User: I want to work through an antibody Fv, heavy and light variable domains, against the Ada DNA repair metal-binding domain-containing protein from Hyphomicrobiales. The chain shown may be one domain of it.
Target sequence: MSKSPANLHRALDEAACWQAVQTRDKTADGQFWYGVRTTGVFCRPHCPSRPARRENVTFHATRAEAIEAGYRPCKRCKPDDERR
Starting design: VH: QVQLPESGPRLVKPSETLSLTCSVSGESINTVRKYWTWIRQHPGKGLEWIGNIAVSGNAVYSPSLKTRLTISIDTSKNQFYLRLNSATAADTAVYYCARETWNYGSGSTYWDTLDVWGQGTTVTVSS VL: DIVMTQSPLSLPVTPGEPASISCRSSQSLQDSDGNSYLDWYLQKPGQSPQLLIYLASNRASGVPDRFSGSGSGTYFTLKISRVEAEDVGVYYCMQNLELPYTFGQGTKVEIK

Co-folded model of the target and the binder:
């Protein structure tokens, strides 16, 4: 039990996160990431890729949390690149 | 050295379930940045990626197969599995398991490679 | 799905001769940094596929320098500068920009 991040991501306001994804809100960048079950990637809130259905989306407070859940970085929005 | 032998019945009747096992040896399947992958090779049609699974249990499937396909993982046995329901002659192929490795390079370059492949097992769907 | 189209599908060669295989994708495989997510695999007779080239132009470990990859976006080329007898087999391009990963039809290289 060396991990505490799982408890942190349950604190995310998922409705607000989903609204940011639907509107591709750049101001949410760095505040959360979202995973897409059908593609196996995690993305920035404003990712230009085709919209996912809500049922296939998970929200993550950190990139490490998304990676532990089995998602890999999206090659289009490069959510693992803080210095772009 | 990592090996990925495939096993399971070589003959499957139409409408039955095609079930295969990939036994991972030489490393633990319980590893981040690895995706445990099934690929098949049809006679005369070449290679088709059909799905993968991360150690978390998150599986991604080819859209053409996802209604019939289940991939699962058992870290205690160091194995992952393929189940394809309602088999037809079109499912006749050589089935490979493969390790997909997530790599990082300089400048935040990220890429995946299918860097270890099993020997392949031929599955025939026929009466 | 991204469709990958190879040409030619059959390539008879003489040892010592150069060989060239092309691969086209139905959409760009390039990211905003200029990386193209295109790999090349060789399947020798009776063997499983093995990785030759990743990210369009990088040779995998242990691959001889007579193999080179080039191209970007939607058009890619694999070249063998001097074909050896051990280079026979089927060559596949594969895009891994997005799932499902998709392969070209394969190019069978054989000694004529």
């Amino acid at each position: 039990m060396s991990k505490s991040p799982a408890n942190l991501h349950r604190a995310l306001d998922e409705a607000a996160c989903w609204q940011a994804v639907q509107t591709r809100d750049k101001t949410a960048d760095g505040q959360f990431w979202y995973g897409v079950r059908t593609t196996g990637v995690f993305c920035r809130p404003h990712c230009p890729s085709r919209p996912a259905r809500r049922e296939n989306v998970t929200f993550h407070a950190t990139r490490a949390e998304a990676i532990e859940a089995g998602y890999r970085p999206c090659k289009r929005c490069k959510p693992d690149d803080e210095r772009r | 050295q990592v090996q990925l032998p495939e096993s399971g019945p070589r003959l499957v009747k139409p409408s039955e379930t095609l079930s295969l096992t990939c036994s991972v040896s030489g490393e633990s399947i319980n590893t981040v940045r690895k995706y445990w992958t099934w690929i098949r090779q049809h006679p005369g049609k070449g290679l088709e990626w059909i799905g993968n699974i991360a150690v978390s249990g998150n599986a991604v499937y080819s859209p053409s197969l996802k209604t019939r396909l289940t991939i699962s993982i058992d870290t205690s046995k160091n194995q992952f599995y393929l189940r394809l329901n309602s088999a037809t002659a079109a499912d006749t192929a050589v089935y490979y398991c493969a390790r997909e490795t997530w790599n990082y390079g300089s400048g935040s370059t990220y890429w995946d490679t299918l860097d270890v492949w099993g020997q392949g097992t031929t599955v025939t769907v026929s009466s | 799905d991204i469709v990958m189209t190879q040409s030619p599908l059959s390539l008879p060669v003489t040892p010592g001769e150069p060989a060239s295989i092309s691969c086209r994708s139905s959409q760009s495989l390039q990211d905003s940094d200029g990386n193209s997510y295109l790999d090349w695999y060789l399947q020798k007779p009776g063997q499983s596929p093995q990785l030759l080239i990743y990210l369009a132009s990088n040779r995998a470990s242990g691959v001889p320098d007579r193999f080179s990859g080039s191209g970007s976006g939607t058009y890619f080329t694999l070249k063998i500068s001097r074909v050896e007898a051990e280079d026979v087999g089927v060559y596949y391009c594969m895009q891994n920009l997005e799932l499902p990963y998709t392969f070209g039809q394969g190019t069978k290289v054989e000694i004529k």
How does the starting design sit?

Reply: Both chains contact a target surface rich in lysine and arginine. Residues are numbered sequentially along each chain; H: and L: mark the antibody, and anything unprefixed is the target's. In CDR-H3, H:E100 and H:D112 form salt bridges with R72, H:D112 also reaches K75, and H:W102 lies against I67 and P73. In CDR-H2, H:A54 and H:S56 sit on G70 and A69. On the light chain, L:D31 and L:D33 pair with K78, and L:E98 with R76. Structures and binding effects alike are computed estimates, and only experiments could confirm them.

User: First step: L:N35S, in CDR-L1. The claim is that it would impair recognition of the target. True?

Reply: Not true; recognition is predicted to stay steady, so the working design is unchanged. L:N35 makes only slight contact with K78, and L:S35 makes none that lasts. Nearby L:Y37 picks up a hydrogen bond to K78, which may offset that small loss.

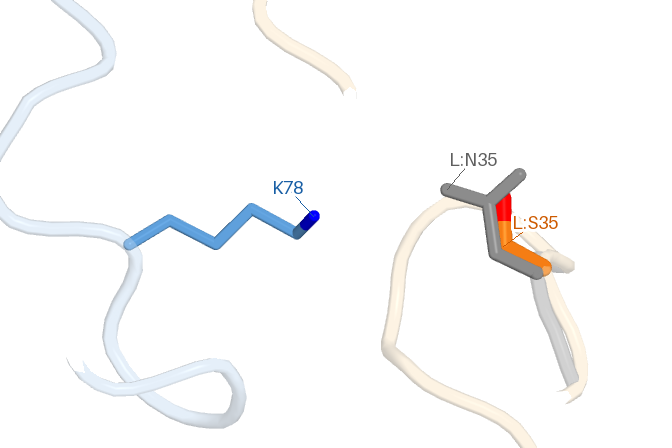
L:N35S near target K78, with the old side chain gray, the new one orange and the target blue. Only one of the repeated predictions is pictured each time, with dashes for its possible hydrogen bonds; the text goes by what most predictions agree on, which may be fewer bonds.

User: Next, L:L97F in CDR-L3. How would you characterise its binding outcome?

Reply: Improved binding, by prediction, so L:F97 joins the working design. L:L97 only grazes K75 and R76, whereas L:F97 rests firmly against both. The larger aromatic surface may be the reason. Two contacts also appear elsewhere: H:W102 against R72 and L:D33 against K78.

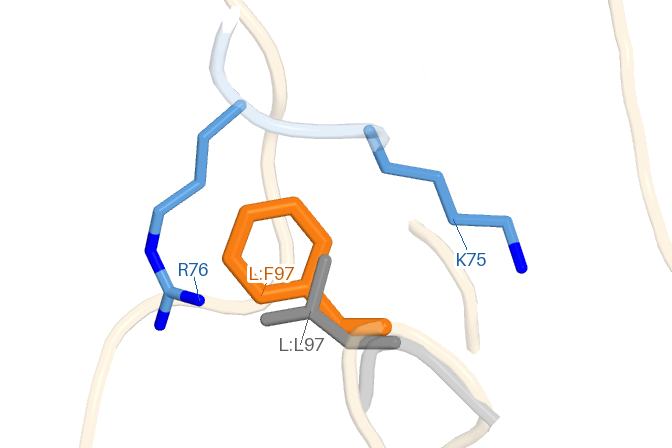
L:L97F beside target K75 and R76.

User: Suppose the working design acquires H:A54L, in CDR-H2. Which direction would binding move?

Reply: Downward, and by a large margin in the predictions; the change is dropped. H:A54 is a small side chain resting on G70. With leucine there, the model no longer places this residue reliably, so there are no new contacts to read. The likely reason is size: leucine may be too bulky for a spot that alanine fits.

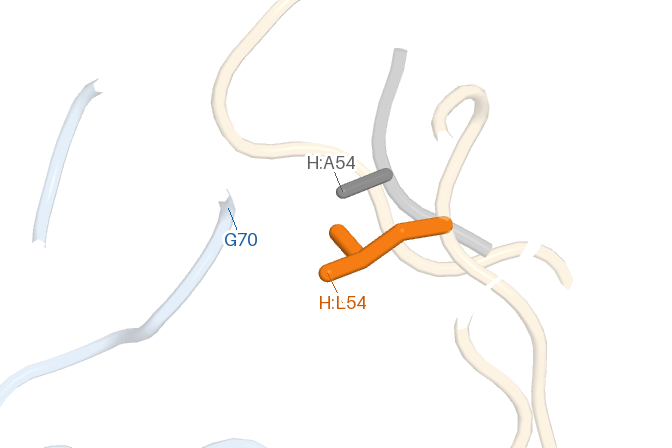
H:A54L at target G70.

User: And H:D112V, in CDR-H3: is it predicted to be an improvement on the working design?

Reply: No, a large step backward, so H:D112 stays. This aspartate lies against R72 and forms salt bridges with both R72 and K75. H:V112 keeps no lasting contact with the target. Losing a negative charge between two positive residues probably explains much of the predicted drop. Light-chain contacts go too: L:D33 against K78, L:F97 against R76, and the hydrogen bond from L:Y101 to R72.

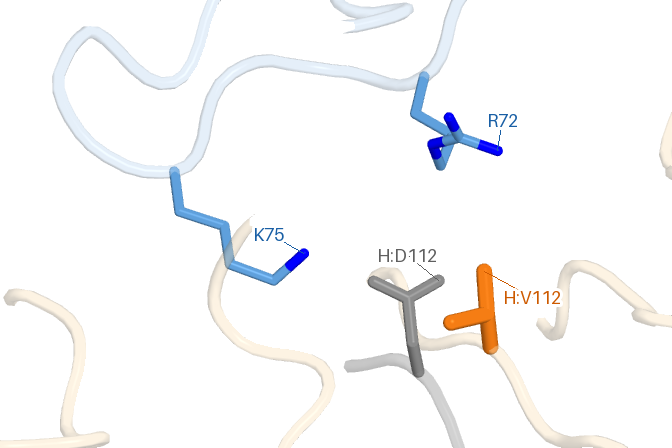
H:D112V near target R72 and K75.

User: Is H:Y110F, also in CDR-H3, worth synthesizing if the goal is tighter binding?

Reply: Probably not; predicted binding looks unchanged, and H:Y110 remains. The tyrosine rests against P73 and K75, while the phenylalanine touches K75 and D80 only lightly. Since the two differ by one hydroxyl, that group seems to matter little here.

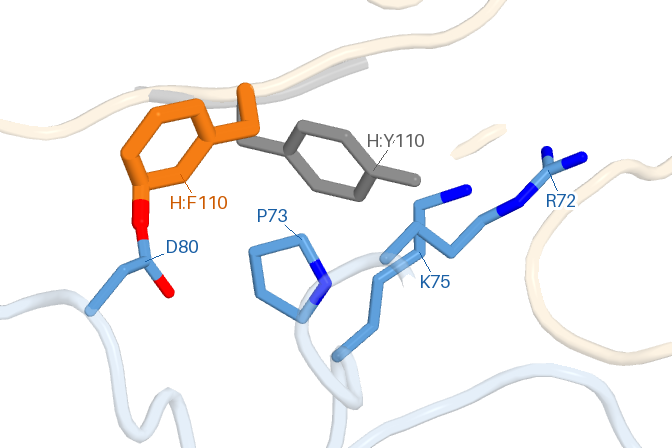
H:Y110F with target R72, P73, K75 and D80.

User: How does H:N58D, in CDR-H2, look for binding?

Reply: Poor; binding is predicted to deteriorate sharply, and the change is not kept. H:N58 has light contact with R37, G40, A69, G70 and Y71. H:D58 touches only R37, A69 and Y71, again lightly. H:S56 loses its hold against A69, though H:Y35 gains contact with G70. These shifts don't fully explain so large a drop, particularly as an acid near R37 might have been expected to help.

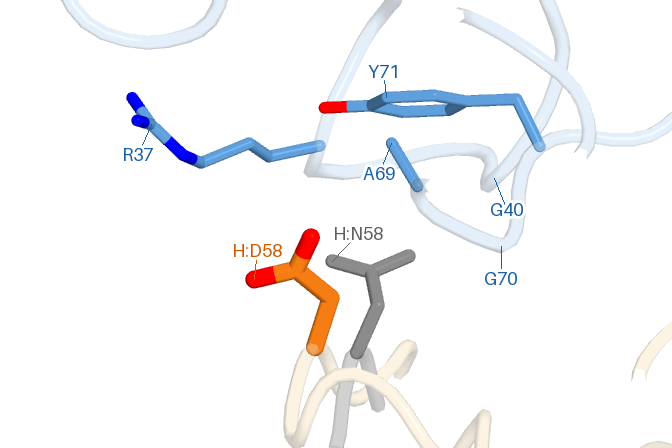
H:N58D among target R37, G40, A69, G70 and Y71.

User: Now H:N58D+L:D33F, which pairs that CDR-H2 change with one in CDR-L1. The claim is that it would impair recognition. True?

Reply: True; recognition is predicted to be impaired, again by a large margin, and neither change is kept. L:D33 rests against K78 and bridges to K78 and R84, though it also sits near the like-charged D81. In the double variant, neither new residue is placed reliably. H:N58D alone already scores far worse in prediction, so this step cannot say what L:D33F does by itself.

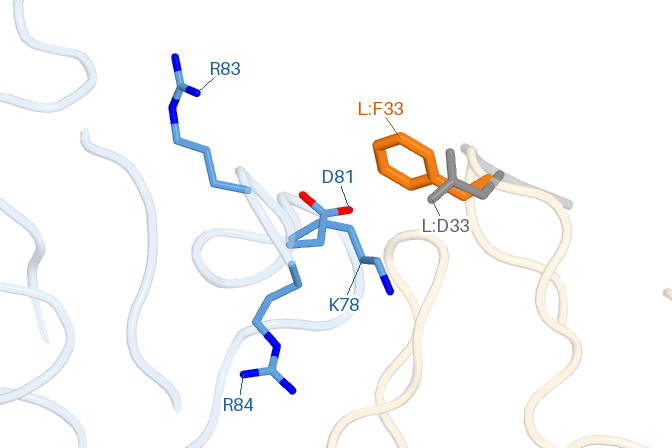
L:D33F near target K78, D81, R83 and R84.

User: Take L:D33E instead, at the same CDR-L1 position. What is its binding outcome?

Reply: Unchanged binding, as predicted, so L:D33 stays. L:E33 gives up the K78 contacts but bridges to R83 and R84, still close to D81. L:D31 now rests against K78, and L:Y37 hydrogen-bonds to it. Keeping the negative charge, with several positive partners in reach, may be why little changes.

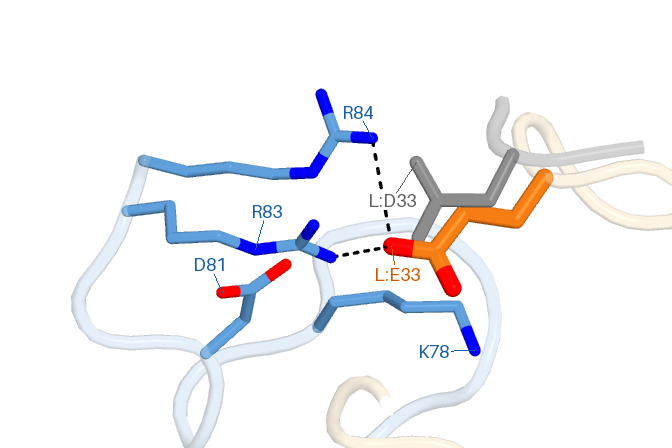
L:D33E with target K78, D81, R83 and R84.

User: If the working design acquires H:N52E, in CDR-H2, which way would binding move?

Reply: Probably nowhere; the prediction is flat, and H:N52 stays. The asparagine only brushes R72, while H:E52 forms a salt bridge with it. That looks like a gain, yet L:D33 stops resting against K78. R72 already has acidic partners in H:E100 and H:D112, so another may add little.

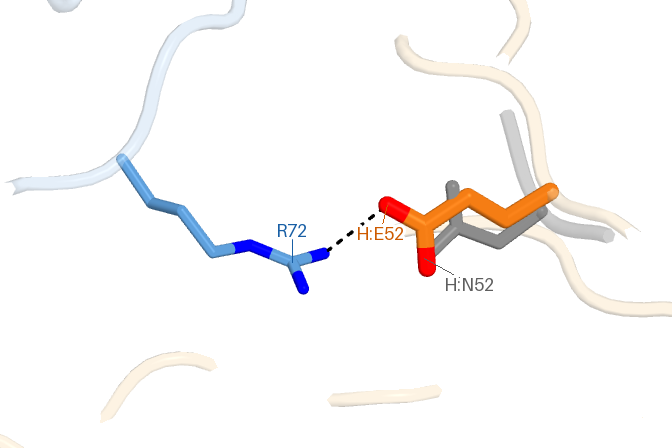
H:N52E at target R72.

User: With respect to the target, is L:F97Y, in CDR-L3, predicted to improve on the working design?

Reply: No, the two are roughly equal, and L:F97 is retained. Both side chains rest against K75 and R76. The aromatic ring is preserved, and the added hydroxyl finds no new partner in the model.

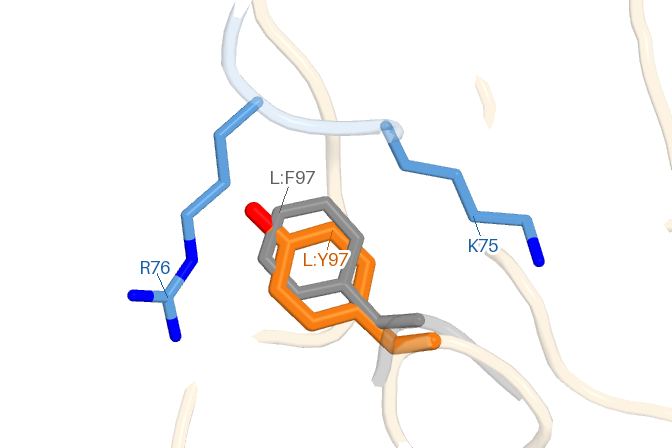
L:F97Y beside target K75 and R76.

User: Is L:F97E, at that same position, worth synthesizing for tighter binding?

Reply: Probably not; binding is predicted to stay the same, so L:F97 remains. L:E97 exchanges the ring's contact with K75 and R76 for a salt bridge to R76, and L:D31 comes to rest against K78. Charge pairing may make up for the lost aromatic contact.

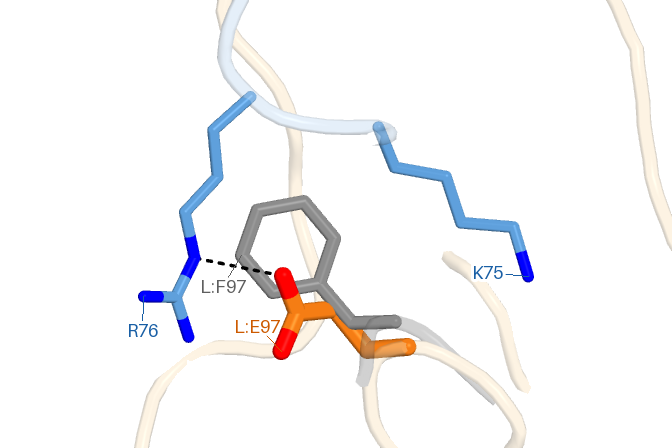
L:F97E beside target K75 and R76.

User: How does H:V55H, in CDR-H2, look?

Reply: Promising: binding is predicted to improve, and H:H55 enters the working design. H:V55 has no lasting contact with the target. The histidine side chain hydrogen-bonds to the backbone of E68, an interaction that valine's nonpolar side chain cannot make. That new bond is the likeliest reason.

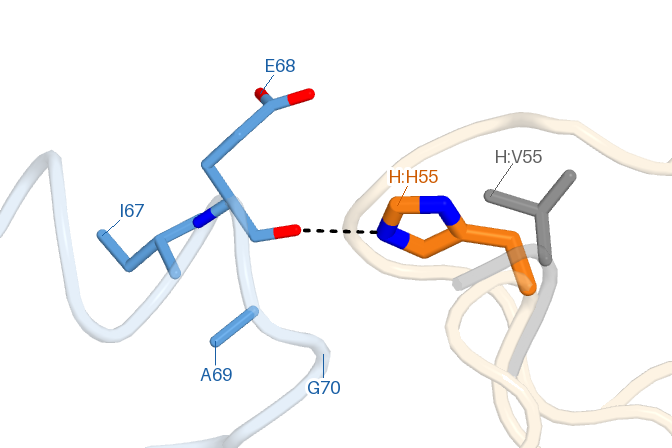
H:V55H around target I67, E68, A69 and G70.

User: With H:H55 in place, consider L:F97L, which restores the original CDR-L3 residue. The claim is that it would impair recognition. True?

Reply: Not true; recognition is predicted to hold steady, and the working design keeps L:F97. The phenylalanine now rests against K75, and L:L97 only skims it. The reduced contact carries no visible penalty here, so the earlier benefit of phenylalanine may depend on the rest of the design, or be small.

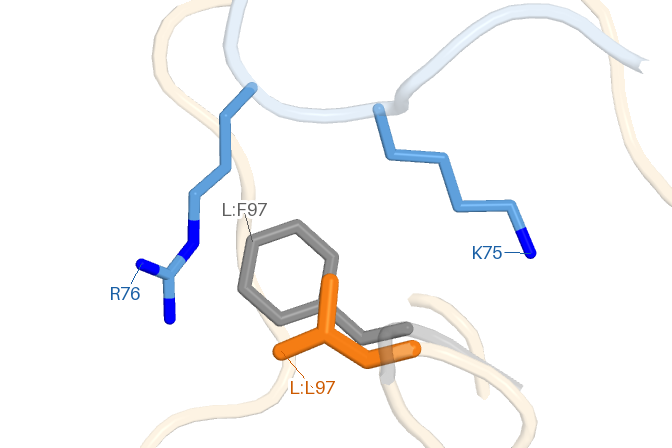
L:F97L beside target K75 and R76.

User: Next is H:N58L+H:Y104T, joining CDR-H2 and CDR-H3. How would you characterise the outcome?

Reply: Improved binding, by prediction, and both changes are carried forward. H:N58 rests against R37 and hydrogen-bonds to its backbone. H:L58 gives up that bond but lies against R37, G70 and Y71, and this wider nonpolar contact may help. At 104, neither tyrosine nor threonine holds a lasting contact in these models. Elsewhere, H:R33 meets I67, H:Y35 bonds to the backbone of Y71 and H:H55 bonds to E68 itself, while H:V60 loses T38 and H:S108 loses D81. Because the changes came together, the gain can't be assigned to either one.

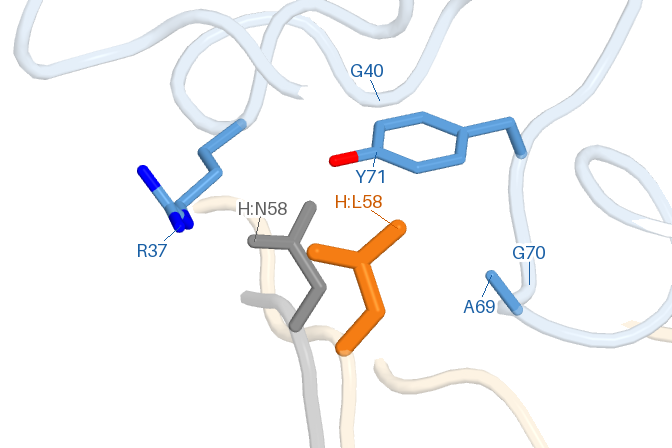
H:N58L among target R37, G40, A69, G70 and Y71.

User: Suppose the working design acquires H:Y35H+H:N52T, in CDR-H1 and CDR-H2. Which direction?

Reply: Most likely neither; predicted binding stays flat, and neither change is kept. H:Y35 bonds to the backbone of Y71 and rests against R72. H:H35 still rests there, bonding to R72 and to the backbone of G70. H:N52 only brushes R72, and H:T52 has no lasting contact. H:V32 gains a backbone hydrogen bond to R72, but H:R33 leaves I67, and the salt bridges from H:E100 to R72 and H:D112 to K75 disappear. Gains and losses may balance, though the contacts alone don't settle it.

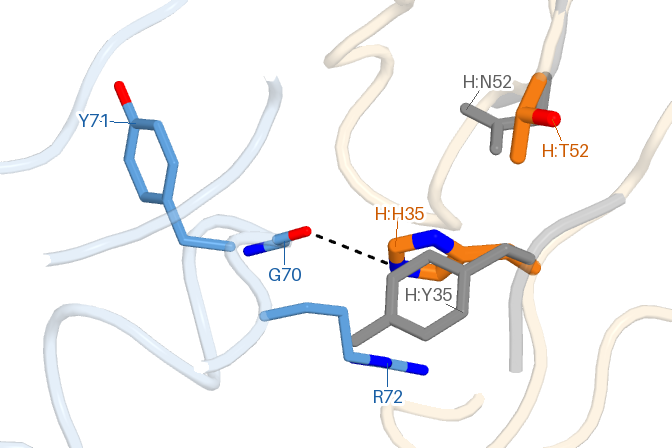
H:Y35H+H:N52T near target G70, Y71 and R72.

User: Is L:S32R+L:N96S, in CDR-L1 and CDR-L3, predicted to be an improvement?

Reply: No, roughly equal, so both original residues stay. L:S32 hydrogen-bonds to R84. L:R32 bonds instead to the backbone of R76 and lies against R84, where two positive charges now sit close together. L:S96 keeps the hydrogen bond that L:N96 makes to K75 through its own backbone, which a side-chain swap can leave intact. L:D33 gains a bridge to R83, while L:D31 and L:D33 no longer rest against K78, and L:L99 leaves T39.

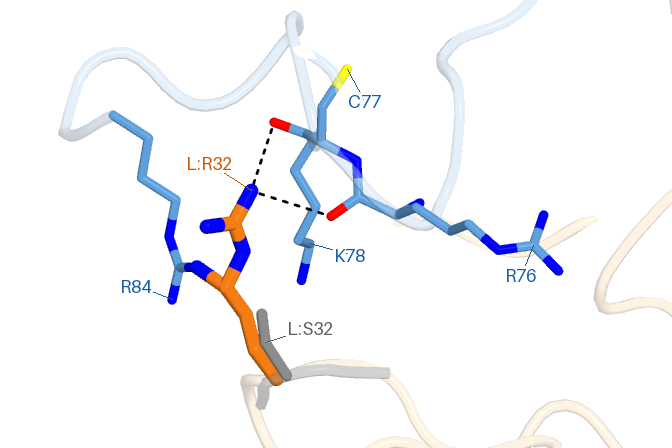
L:S32R near target R76, C77, K78 and R84.

User: And L:Y101D, in CDR-L3: worth synthesizing for tighter binding?

Reply: Probably not; binding is predicted to be unchanged, and L:Y101 stays. The tyrosine hydrogen-bonds to R72, and the aspartate makes no lasting contact. That bond therefore seems to contribute little, perhaps because R72 has other partners.

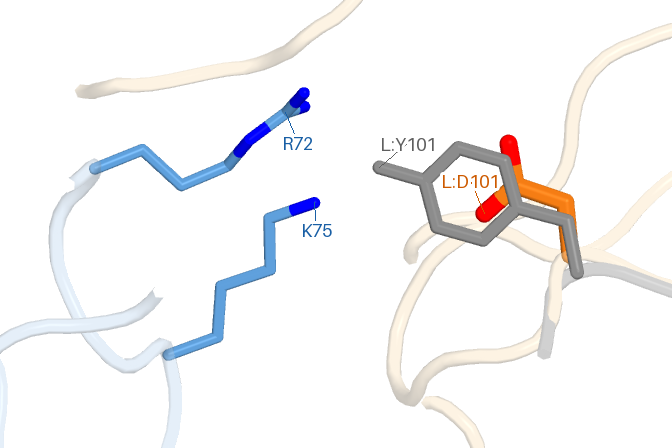
L:Y101D near target R72 and K75.

User: Where does that leave the design, and what does this target want from a binder?

Reply: The best design carries L:L97F, H:V55H, H:N58L and H:Y104T, and is predicted to bind far better than the start.
Final design: VH: QVQLPESGPRLVKPSETLSLTCSVSGESINTVRKYWTWIRQHPGKGLEWIGNIAHSGLAVYSPSLKTRLTISIDTSKNQFYLRLNSATAADTAVYYCARETWNTGSGSTYWDTLDVWGQGTTVTVSS VL: DIVMTQSPLSLPVTPGEPASISCRSSQSLQDSDGNSYLDWYLQKPGQSPQLLIYLASNRASGVPDRFSGSGSGTYFTLKISRVEAEDVGVYYCMQNFELPYTFGQGTKVEIK

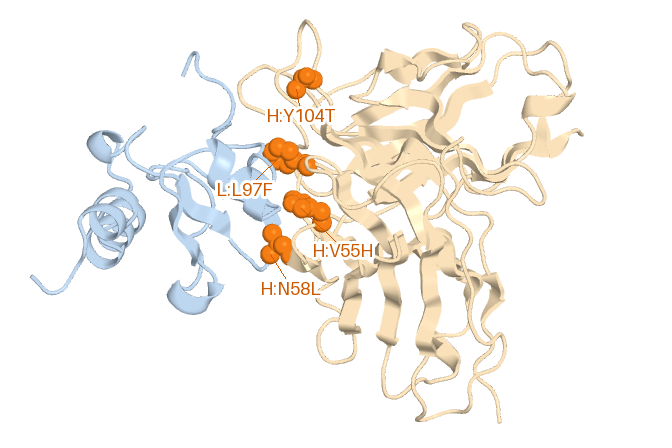
The whole final complex, target pale blue and binder pale orange, with side chains that differ from the start as orange spheres.

The predictions favor acids facing the target's basic patch. H:D112, between R72 and K75, is the clearest case, since valine there costs a great deal. At L:33, glutamate serves as well as aspartate; phenylalanine was tried only alongside the damaging H:N58D, so its own effect is unknown. H:E100, L:D31 and L:E98 also form salt bridges, but were never changed. Extra acid isn't automatically useful: H:N52E gains a bridge without a predicted benefit.

Along I67 to Y71, CDR-H2 needs a close fit. The predictions favor a small residue at H:54, where leucine does badly, and a hydrogen-bonding one at H:55, where histidine reaches E68. At H:58 they disfavor aspartate and lean toward leucine, with the caveat that leucine arrived together with H:Y104T.

Other positions look forgiving. H:110 accepts tyrosine or phenylalanine beside P73 and K75. L:97 tolerates phenylalanine, tyrosine, glutamate and, in the later background, leucine. L:Y101 can lose its bond to R72 without a predicted cost. The main things to avoid are removing the acid at H:112, adding bulk at H:54 and placing aspartate at H:58.